# Substitutions at a nanobody interface with an ABM domain

The target was an ABM domain-containing protein from Pseudomonadota: MIKTVEAFTYKLAVGTVPSAFVAANGKVNEWLKKQPGFLKRELSQLEDDSWLDIAHWKSAAEAKQAGEKFMTELSDCECMSMIDPDSNKMSHGELHLAI

The starting binder was a nanobody of 119 residues: QVQLAETGGGLVQPGGARTLSCAASESILLMVKMGWYRQAPGKPRELVAEITAGGRENYGDSLKGRFTISRDNAANTVNLQMNNLAPEDTALYYCNAVRLEGSLLVRYWGQGTQVTVSS

The two are predicted to dock like this:
Amino acid sequence: MIKTVEAFTYKLAVGTVPSAFVAANGKVNEWLKKQPGFLKRELSQLEDDSWLDIAHWKSAAEAKQAGEKFMTELSDCECMSMIDPDSNKMSHGELHLAI
Amino acid sequence: QVQLAETGGGLVQPGGARTLSCAASESILLMVKMGWYRQAPGKPRELVAEITAGGRENYGDSLKGRFTISRDNAANTVNLQMNNLAPEDTALYYCNAVRLEGSLLVRYWGQGTQVTVSS
Repeated sequence: MIKTVEAFTYKLAVGTVPSAFVAANGKVNEWLKKQPGFLKRELSQLEDDSWLDIAHWKSAAEAKQAGEKFMTELSDCECMSMIDPDSNKMSHGELHLAI
Repeated sequence: QVQLAETGGGLVQPGGARTLSCAASESILLMVKMGWYRQAPGKPRELVAEITAGGRENYGDSLKGRFTISRDNAANTVNLQMNNLAPEDTALYYCNAVRLEGSLLVRYWGQGTQVTVSS
């Protein structure tokens, strides 16, 4: 099966310290490690202070199933409240090359 | 789609109190956060108060100590208690909710309820 990439871009809510945001992702990271098909997550701050948040999955179906559960299983995660909801964008894609 | 319905607005005398209530069409426990914004004539919309799913409360700077936000899980509402109201609190008050839809955060607004503080 072709692996799937989820790419999120967003800005943090005003007044959020970047290191505090990173630290607040513990629940999400532990939850992701338990999801069928999860491979890895990369969280980067870009030069314009936006964030690039990339998750890798074995399949699009497994990424979709995790997304459907996320709201009900992680709605109280502190890191979600730290994101500016007017700034977020998401794309899915097929992984064609990794080295 | 999440629908939000505000109640509790109206005319209030200076020094008075009022509680606004926001009912949601879905469980408020599924919202990342909910809260209240207001817009006075000729001014930009501003945060009044918000409460996260984990219970953390944030307030606008201009409102220090006079306003309290709370959740009522049994009624499925988010409430704003406003005390010691002054003419400068006259505004259209909007309920707001942020919800995960799949993997994206989506913001929903109510239609607003007018609070008018007469001098």

In the starting model, the binder's CDR3 lay across target F8, F70, M71, M80, I83, P85 and N88 to M90, forming a salt bridge with D86. CDR1 met target M80 and S81, while CDR2 reached D76, E78 and S81. Residues are numbered sequentially along each chain, without an antibody numbering scheme. All structures and binding effects were computed from models, and none was measured.

## The contacts around target S81 and D86

The first trial combined V32->M and K33->G in CDR1. Binder V32 rested against target M80 and S81, and K33 grazed S81. In this variant, predicted recognition of the target was far poorer. No reliable binding pose emerged, so crowding by methionine could not be distinguished from loosening by glycine.

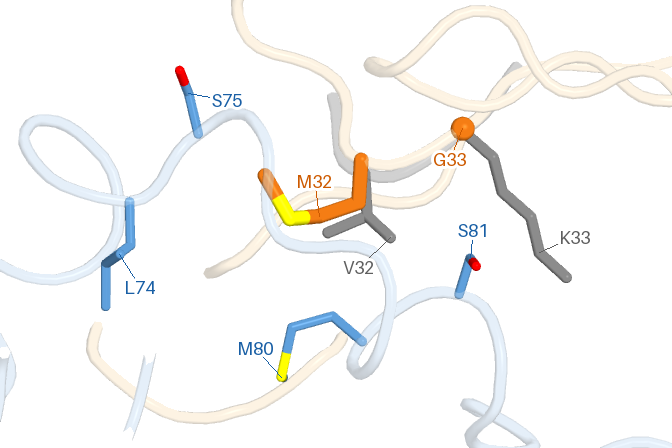
V32->M and K33->G near target L74, S75, M80 and S81, with old side chains gray, new ones orange and target residues blue. Dashes in these pictures mark polar contacts in a single prediction; some don't hold up in repeat predictions, and the text doesn't count them.

Trial 2 made the substitution R107->Y in CDR3, where arginine lay against target P85 and paired with D86. With tyrosine, the modelled binder held the target much less firmly. Its placement was uncertain, but losing the positive charge beside D86 may have contributed.

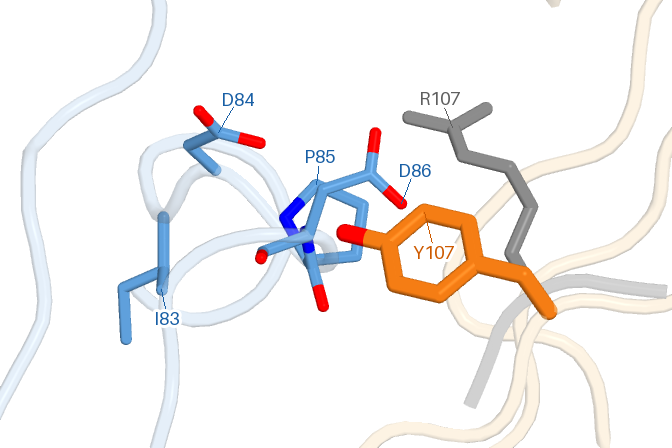
R107->Y laid onto the earlier pose, beside target I83, P85 and D86.

Trial 3 joined A53->V and R56->K in CDR2. Binder A53 touched target D76, while R56 formed a salt bridge with E78 and a hydrogen bond to S81. As a result of the pair, predicted affinity decreased. Without a dependable pose, either valine's branching or lysine's more limited hydrogen bonding could have been responsible.

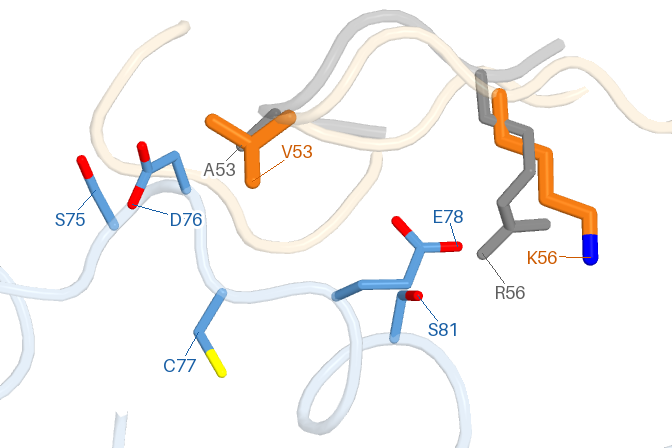
A53->V and R56->K near target D76, E78 and S81.

Trial 4 introduced G54->D, at a glycine that skimmed target D76, and R107->S, at the partner of target D86. Their predicted effect was to weaken binding greatly. The pose was unresolved, although adding an acid and removing a base could both be costly beside target aspartates.

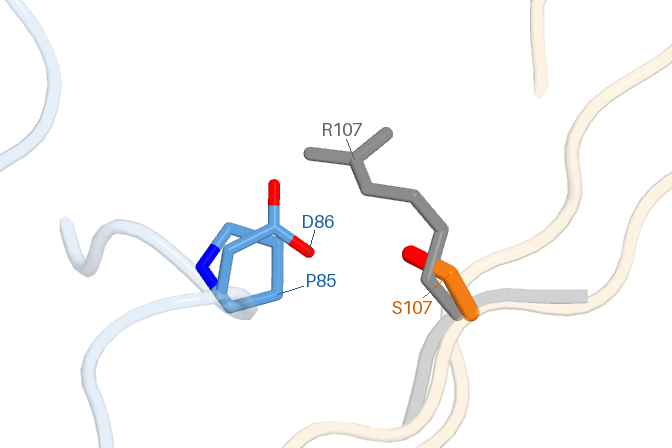
R107->S laid onto the earlier pose, beside target P85 and D86.

## CDR3 along target M71 and P85

Trial 5 tested R99->L, replacing a binder arginine that leaned on target M71. Under this substitution, expected affinity went down sharply, and no pose could be trusted. A hydrophobic side chain was apparently insufficient here, even beside methionine.

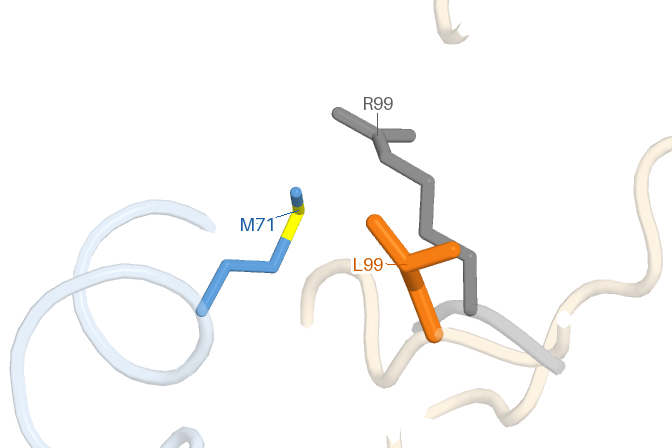
R99->L beside target M71.

Trial 6 made L105->P. The binder's leucine contacted target I83 and P85, and its backbone hydrogen-bonded to N88. In the proline variant, predicted recognition was better, and this design became the current lead. Proline kept all these contacts, while binder L100 gained target S75 and L104 lost K89. The ring may have stiffened CDR3 in a suitable shape without sacrificing nonpolar contact.

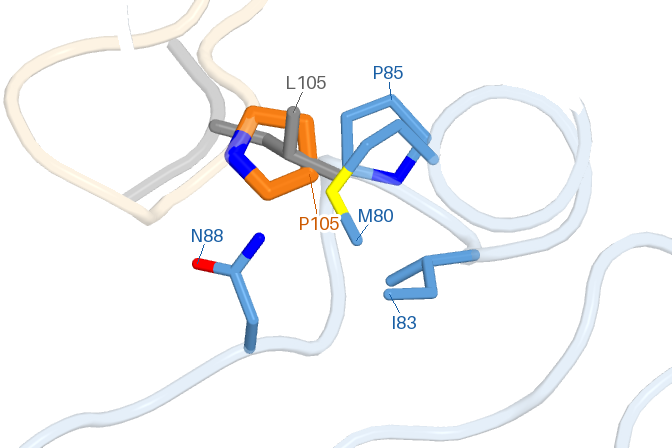
L105->P among target M80, I83, P85 and N88.

## The target's F8 surface and the loop at S75

Trial 7 combined A53->L, next to target D76, with S103->R, where the binder's serine touched target F8 and F70. With both, the modelled binder held the target about as firmly as the current lead, and neither was retained. Arginine kept the aromatic contacts, reached target L32 and formed salt bridges with target E6 and D53, though close to the positive R41. Leucine only brushed target S75. Binder V32 lost M80 and S81, and R56 lost its bridge to E78, possibly offsetting the gains.

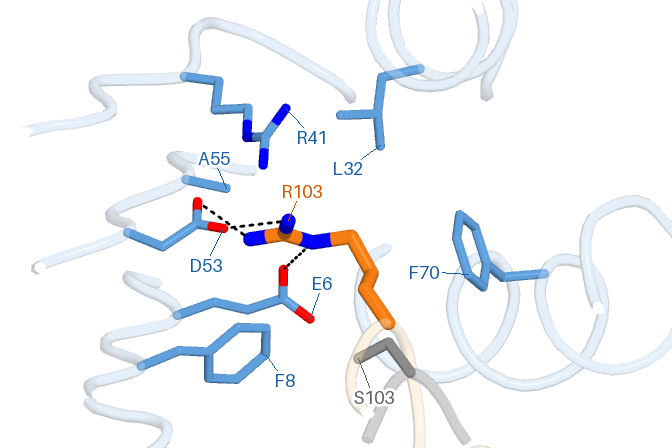
S103->R near target E6, F8, L32, R41, D53 and F70.

Trial 8 paired A53->N with S103->R, replacing the same neighbours of target D76, F8 and F70. As a result, predicted affinity increased, and both substitutions entered the current lead. Arginine again bridged target E6 and D53, binder L104 gained Y10, and R56 again lost E78. Asparagine, however, stayed against D76, and binder V32 kept its contacts. Since only position 53 differed from trial 7, a compact polar residue appeared to suit this acidic loop better than leucine.

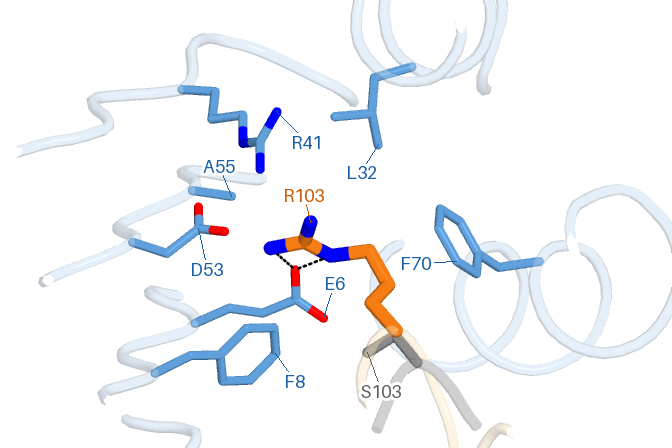
S103->R with target E6, F8, R41, D53 and F70.

Trial 9 tested V32->L at the binder's contact with target M80 and S81. Its predicted effect was to leave binding much as it was, and valine was kept. Leucine met target S75 instead, and binder R107 gained a backbone hydrogen bond to P85, suggesting an even exchange of contacts.

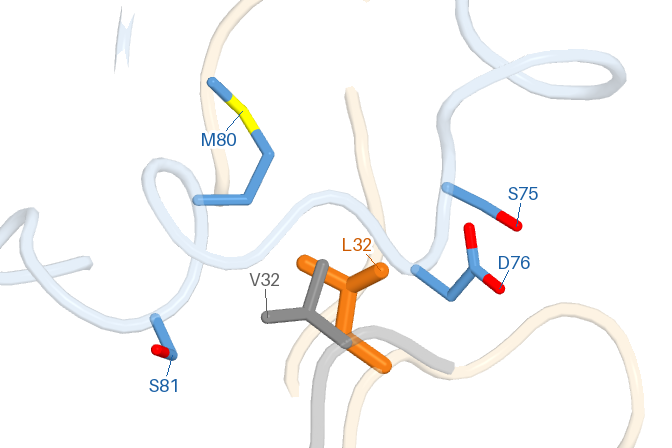
V32->L near target S75, D76, M80 and S81.

Trial 10 combined N53->K and R103->L. Binder N53 adjoined target D76, while R103 bridged target E6 and D53 and covered F8 and F70. Under these substitutions, computed affinity went down steeply. Lysine hydrogen-bonded to S75 in place of the D76 contact, and leucine kept the aromatic contacts but neither salt bridge. Lost charge pairing was a plausible cause, though lysine may have shared the responsibility.

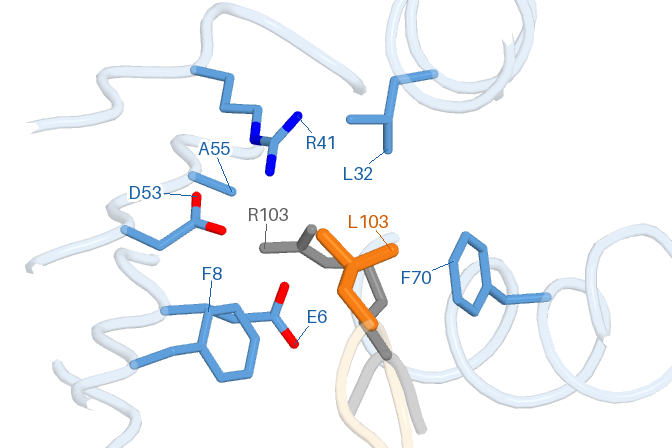
R103->L near target E6, F8, R41, D53 and F70.

## CDR3 and the flanking loops

Trial 11 introduced G102->Y and R107->H. Binder G102 lightly touched target G67, F70 and M71, and R107 contacted P85 and paired with D86. In this variant, predicted recognition was intact, and the current lead stood. Tyrosine hydrogen-bonded to target E6, H92 and the A63 backbone, and lay against F8, K64, G67 and M90. Histidine retained only P85, while binder R56 regained E78. The new contacts may have compensated for losing D86, so that bridge was not indispensable in this setting.

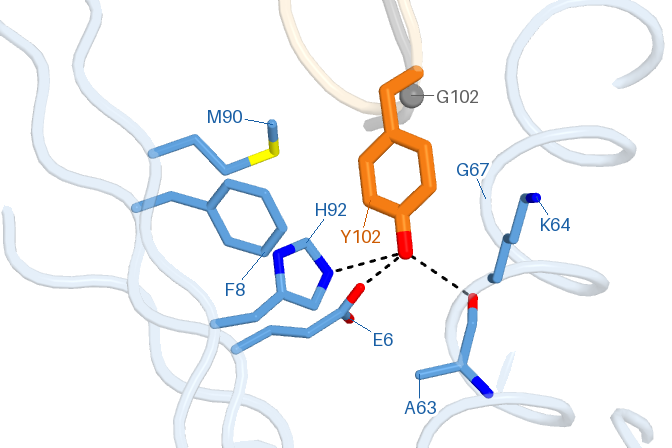
G102->Y among target E6, F8, A63, K64, G67, M90 and H92.

Trial 12 made R99->K, where the binder's arginine now only grazed target M71. With lysine, the modelled binder held the target less firmly. The contact remained equally faint and did not explain the loss. Together with the leucine result, this suggested a need for arginine's shape or hydrogen bonding beyond charge alone.

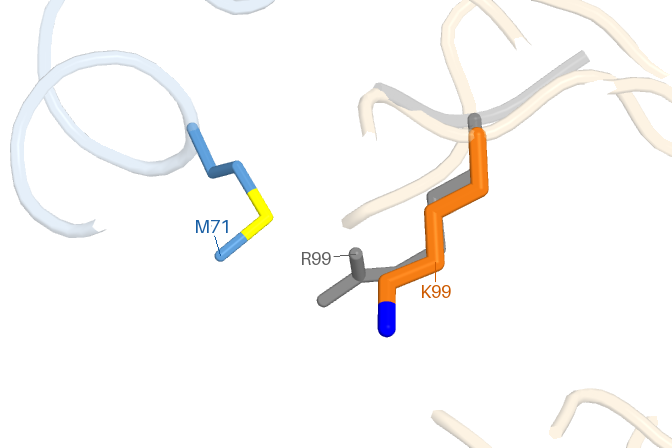
R99->K beside target M71.

Trial 13 paired L30->T, at a marginal contact with target S75, with N53->Y, beside target D76. As a result of the two, expected affinity decreased. Threonine had no consistent target contact, whereas tyrosine still met D76. Either reduced reach in CDR1 or added bulk in CDR2 could have mattered.

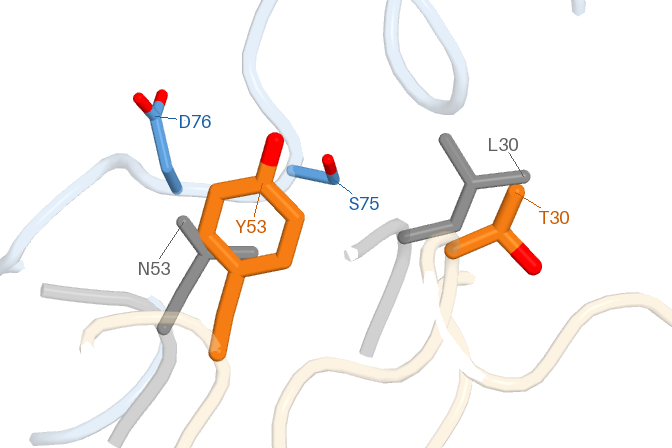
N53->Y and L30->T near target S75 and D76.

Trial 14 combined L100->I and R103->Y. Binder L100 touched target F70, M71, S75 and M80, and R103 supplied the bridges to target E6 and D53 beside F8 and F70. The pair was predicted to weaken binding. Isoleucine lost S75 and M80, and binder L104 lost M90. Tyrosine hydrogen-bonded to target D53 and spread over F8, V28, L32, R41, A55 and F70, but this broad contact apparently did not make up for the lost packing and salt bridges.

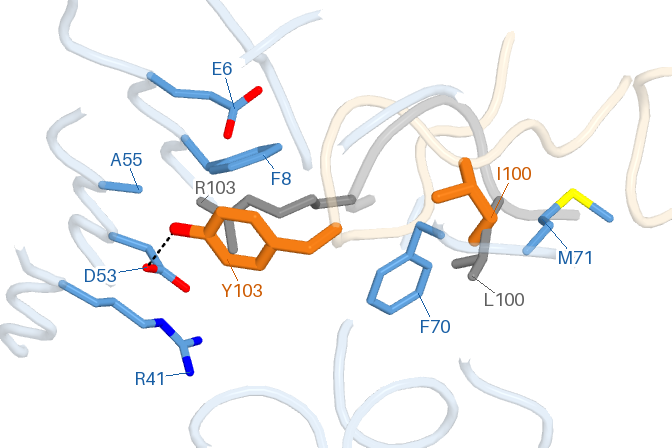
R103->Y and L100->I near target E6, F8, R41, D53, F70 and M71.

Trial 15 made E101->D and V106->K at the interface margin. Binder E101 skimmed target M71 and M90, and V106 skimmed P85 and M90. Under these substitutions, predicted affinity went up, and both joined the current lead. Neither new residue made substantial contact. Elsewhere, binder L30 gained a backbone hydrogen bond to S75, R99 bonded to the M71 backbone, and R103 reached target L32 while losing its bridge to D53. The benefit was probably indirect, through loop shape or charge, and could not be assigned to either substitution.

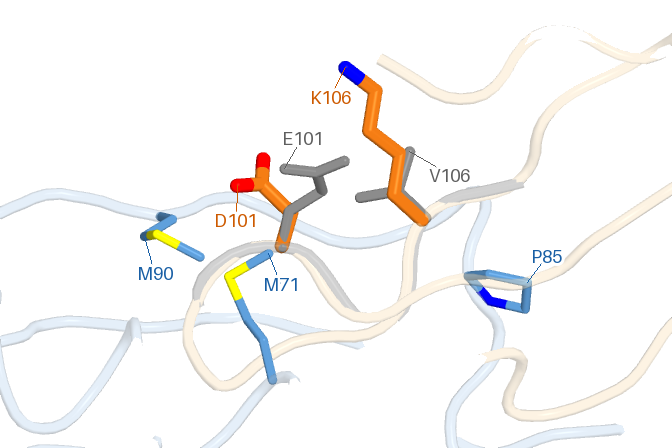
E101->D and V106->K near target M71, P85 and M90.

Trial 16 combined the reversion D101->E with R103->T. Binder D101 lay marginally against target M71 and M90, while R103 bridged E6 and contacted target F8, L32 and F70. In this variant, predicted recognition was poorer. Glutamate made no lasting contact, and threonine kept only F8 and F70. Binder R99 lost its hydrogen bond to M71 and L104 lost Y10, although R56 gained S81. The missing salt bridge was again a possible cause, confounded by the reversion.

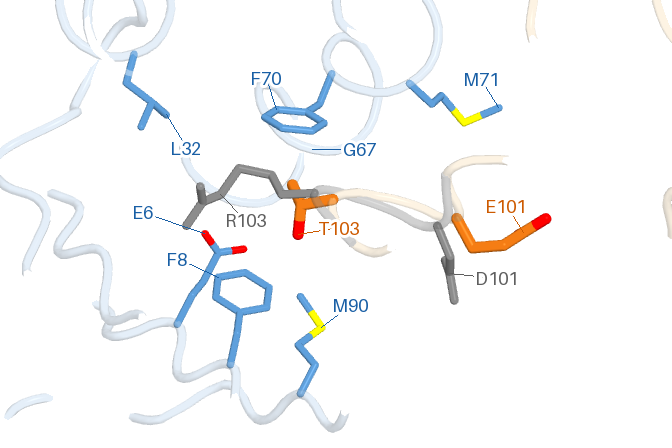
R103->T and D101->E near target E6, F8, L32, F70, M71 and M90.

## The resulting interface

The best design came from trial 15 and carried A53->N, E101->D, S103->R, L105->P and V106->K: QVQLAETGGGLVQPGGARTLSCAASESILLMVKMGWYRQAPGKPRELVAEITNGGRENYGDSLKGRFTISRDNAANTVNLQMNNLAPEDTALYYCNAVRLDGRLPKRYWGQGTQVTVSS

It was predicted to bind far better than the starting nanobody, with moderate confidence in the modelled interface.

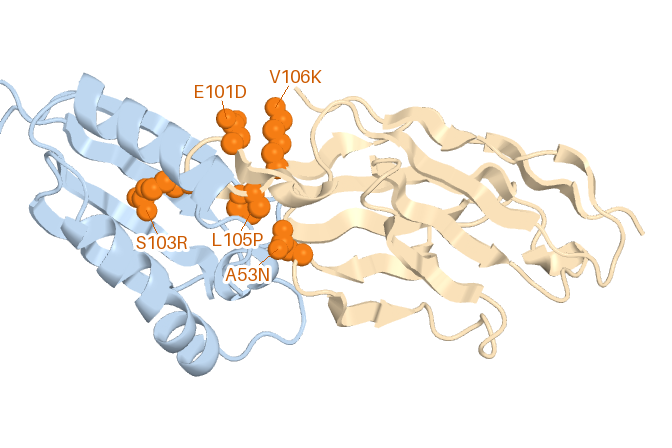
The final complex, with the target pale blue, the binder pale orange and side chains that differ from the start as orange spheres.

The predictions favored a CDR3 with a nonpolar core: binder L100 on target F70, M71 and M80, L104 on F8, Y10 and M90, and proline at 105 on I83 and P85. Around this core they favored arginine at binder 99 beside target M71, at 103 spanning the aromatic surface to reach E6, and at 107 facing D86. Binder N53 suited the target's S75 and D76 loop, alongside R56 facing E78, while D101 and K106 were favored as a pair.

The changes to avoid, on these predictions, were leucine or lysine at binder 99 and uncompensated loss of charge at 107. Uncharged replacements at 103 and larger residues at 53 were also unpromising, although they were tested only in combination. Additional contacts alone did not reliably improve predicted binding.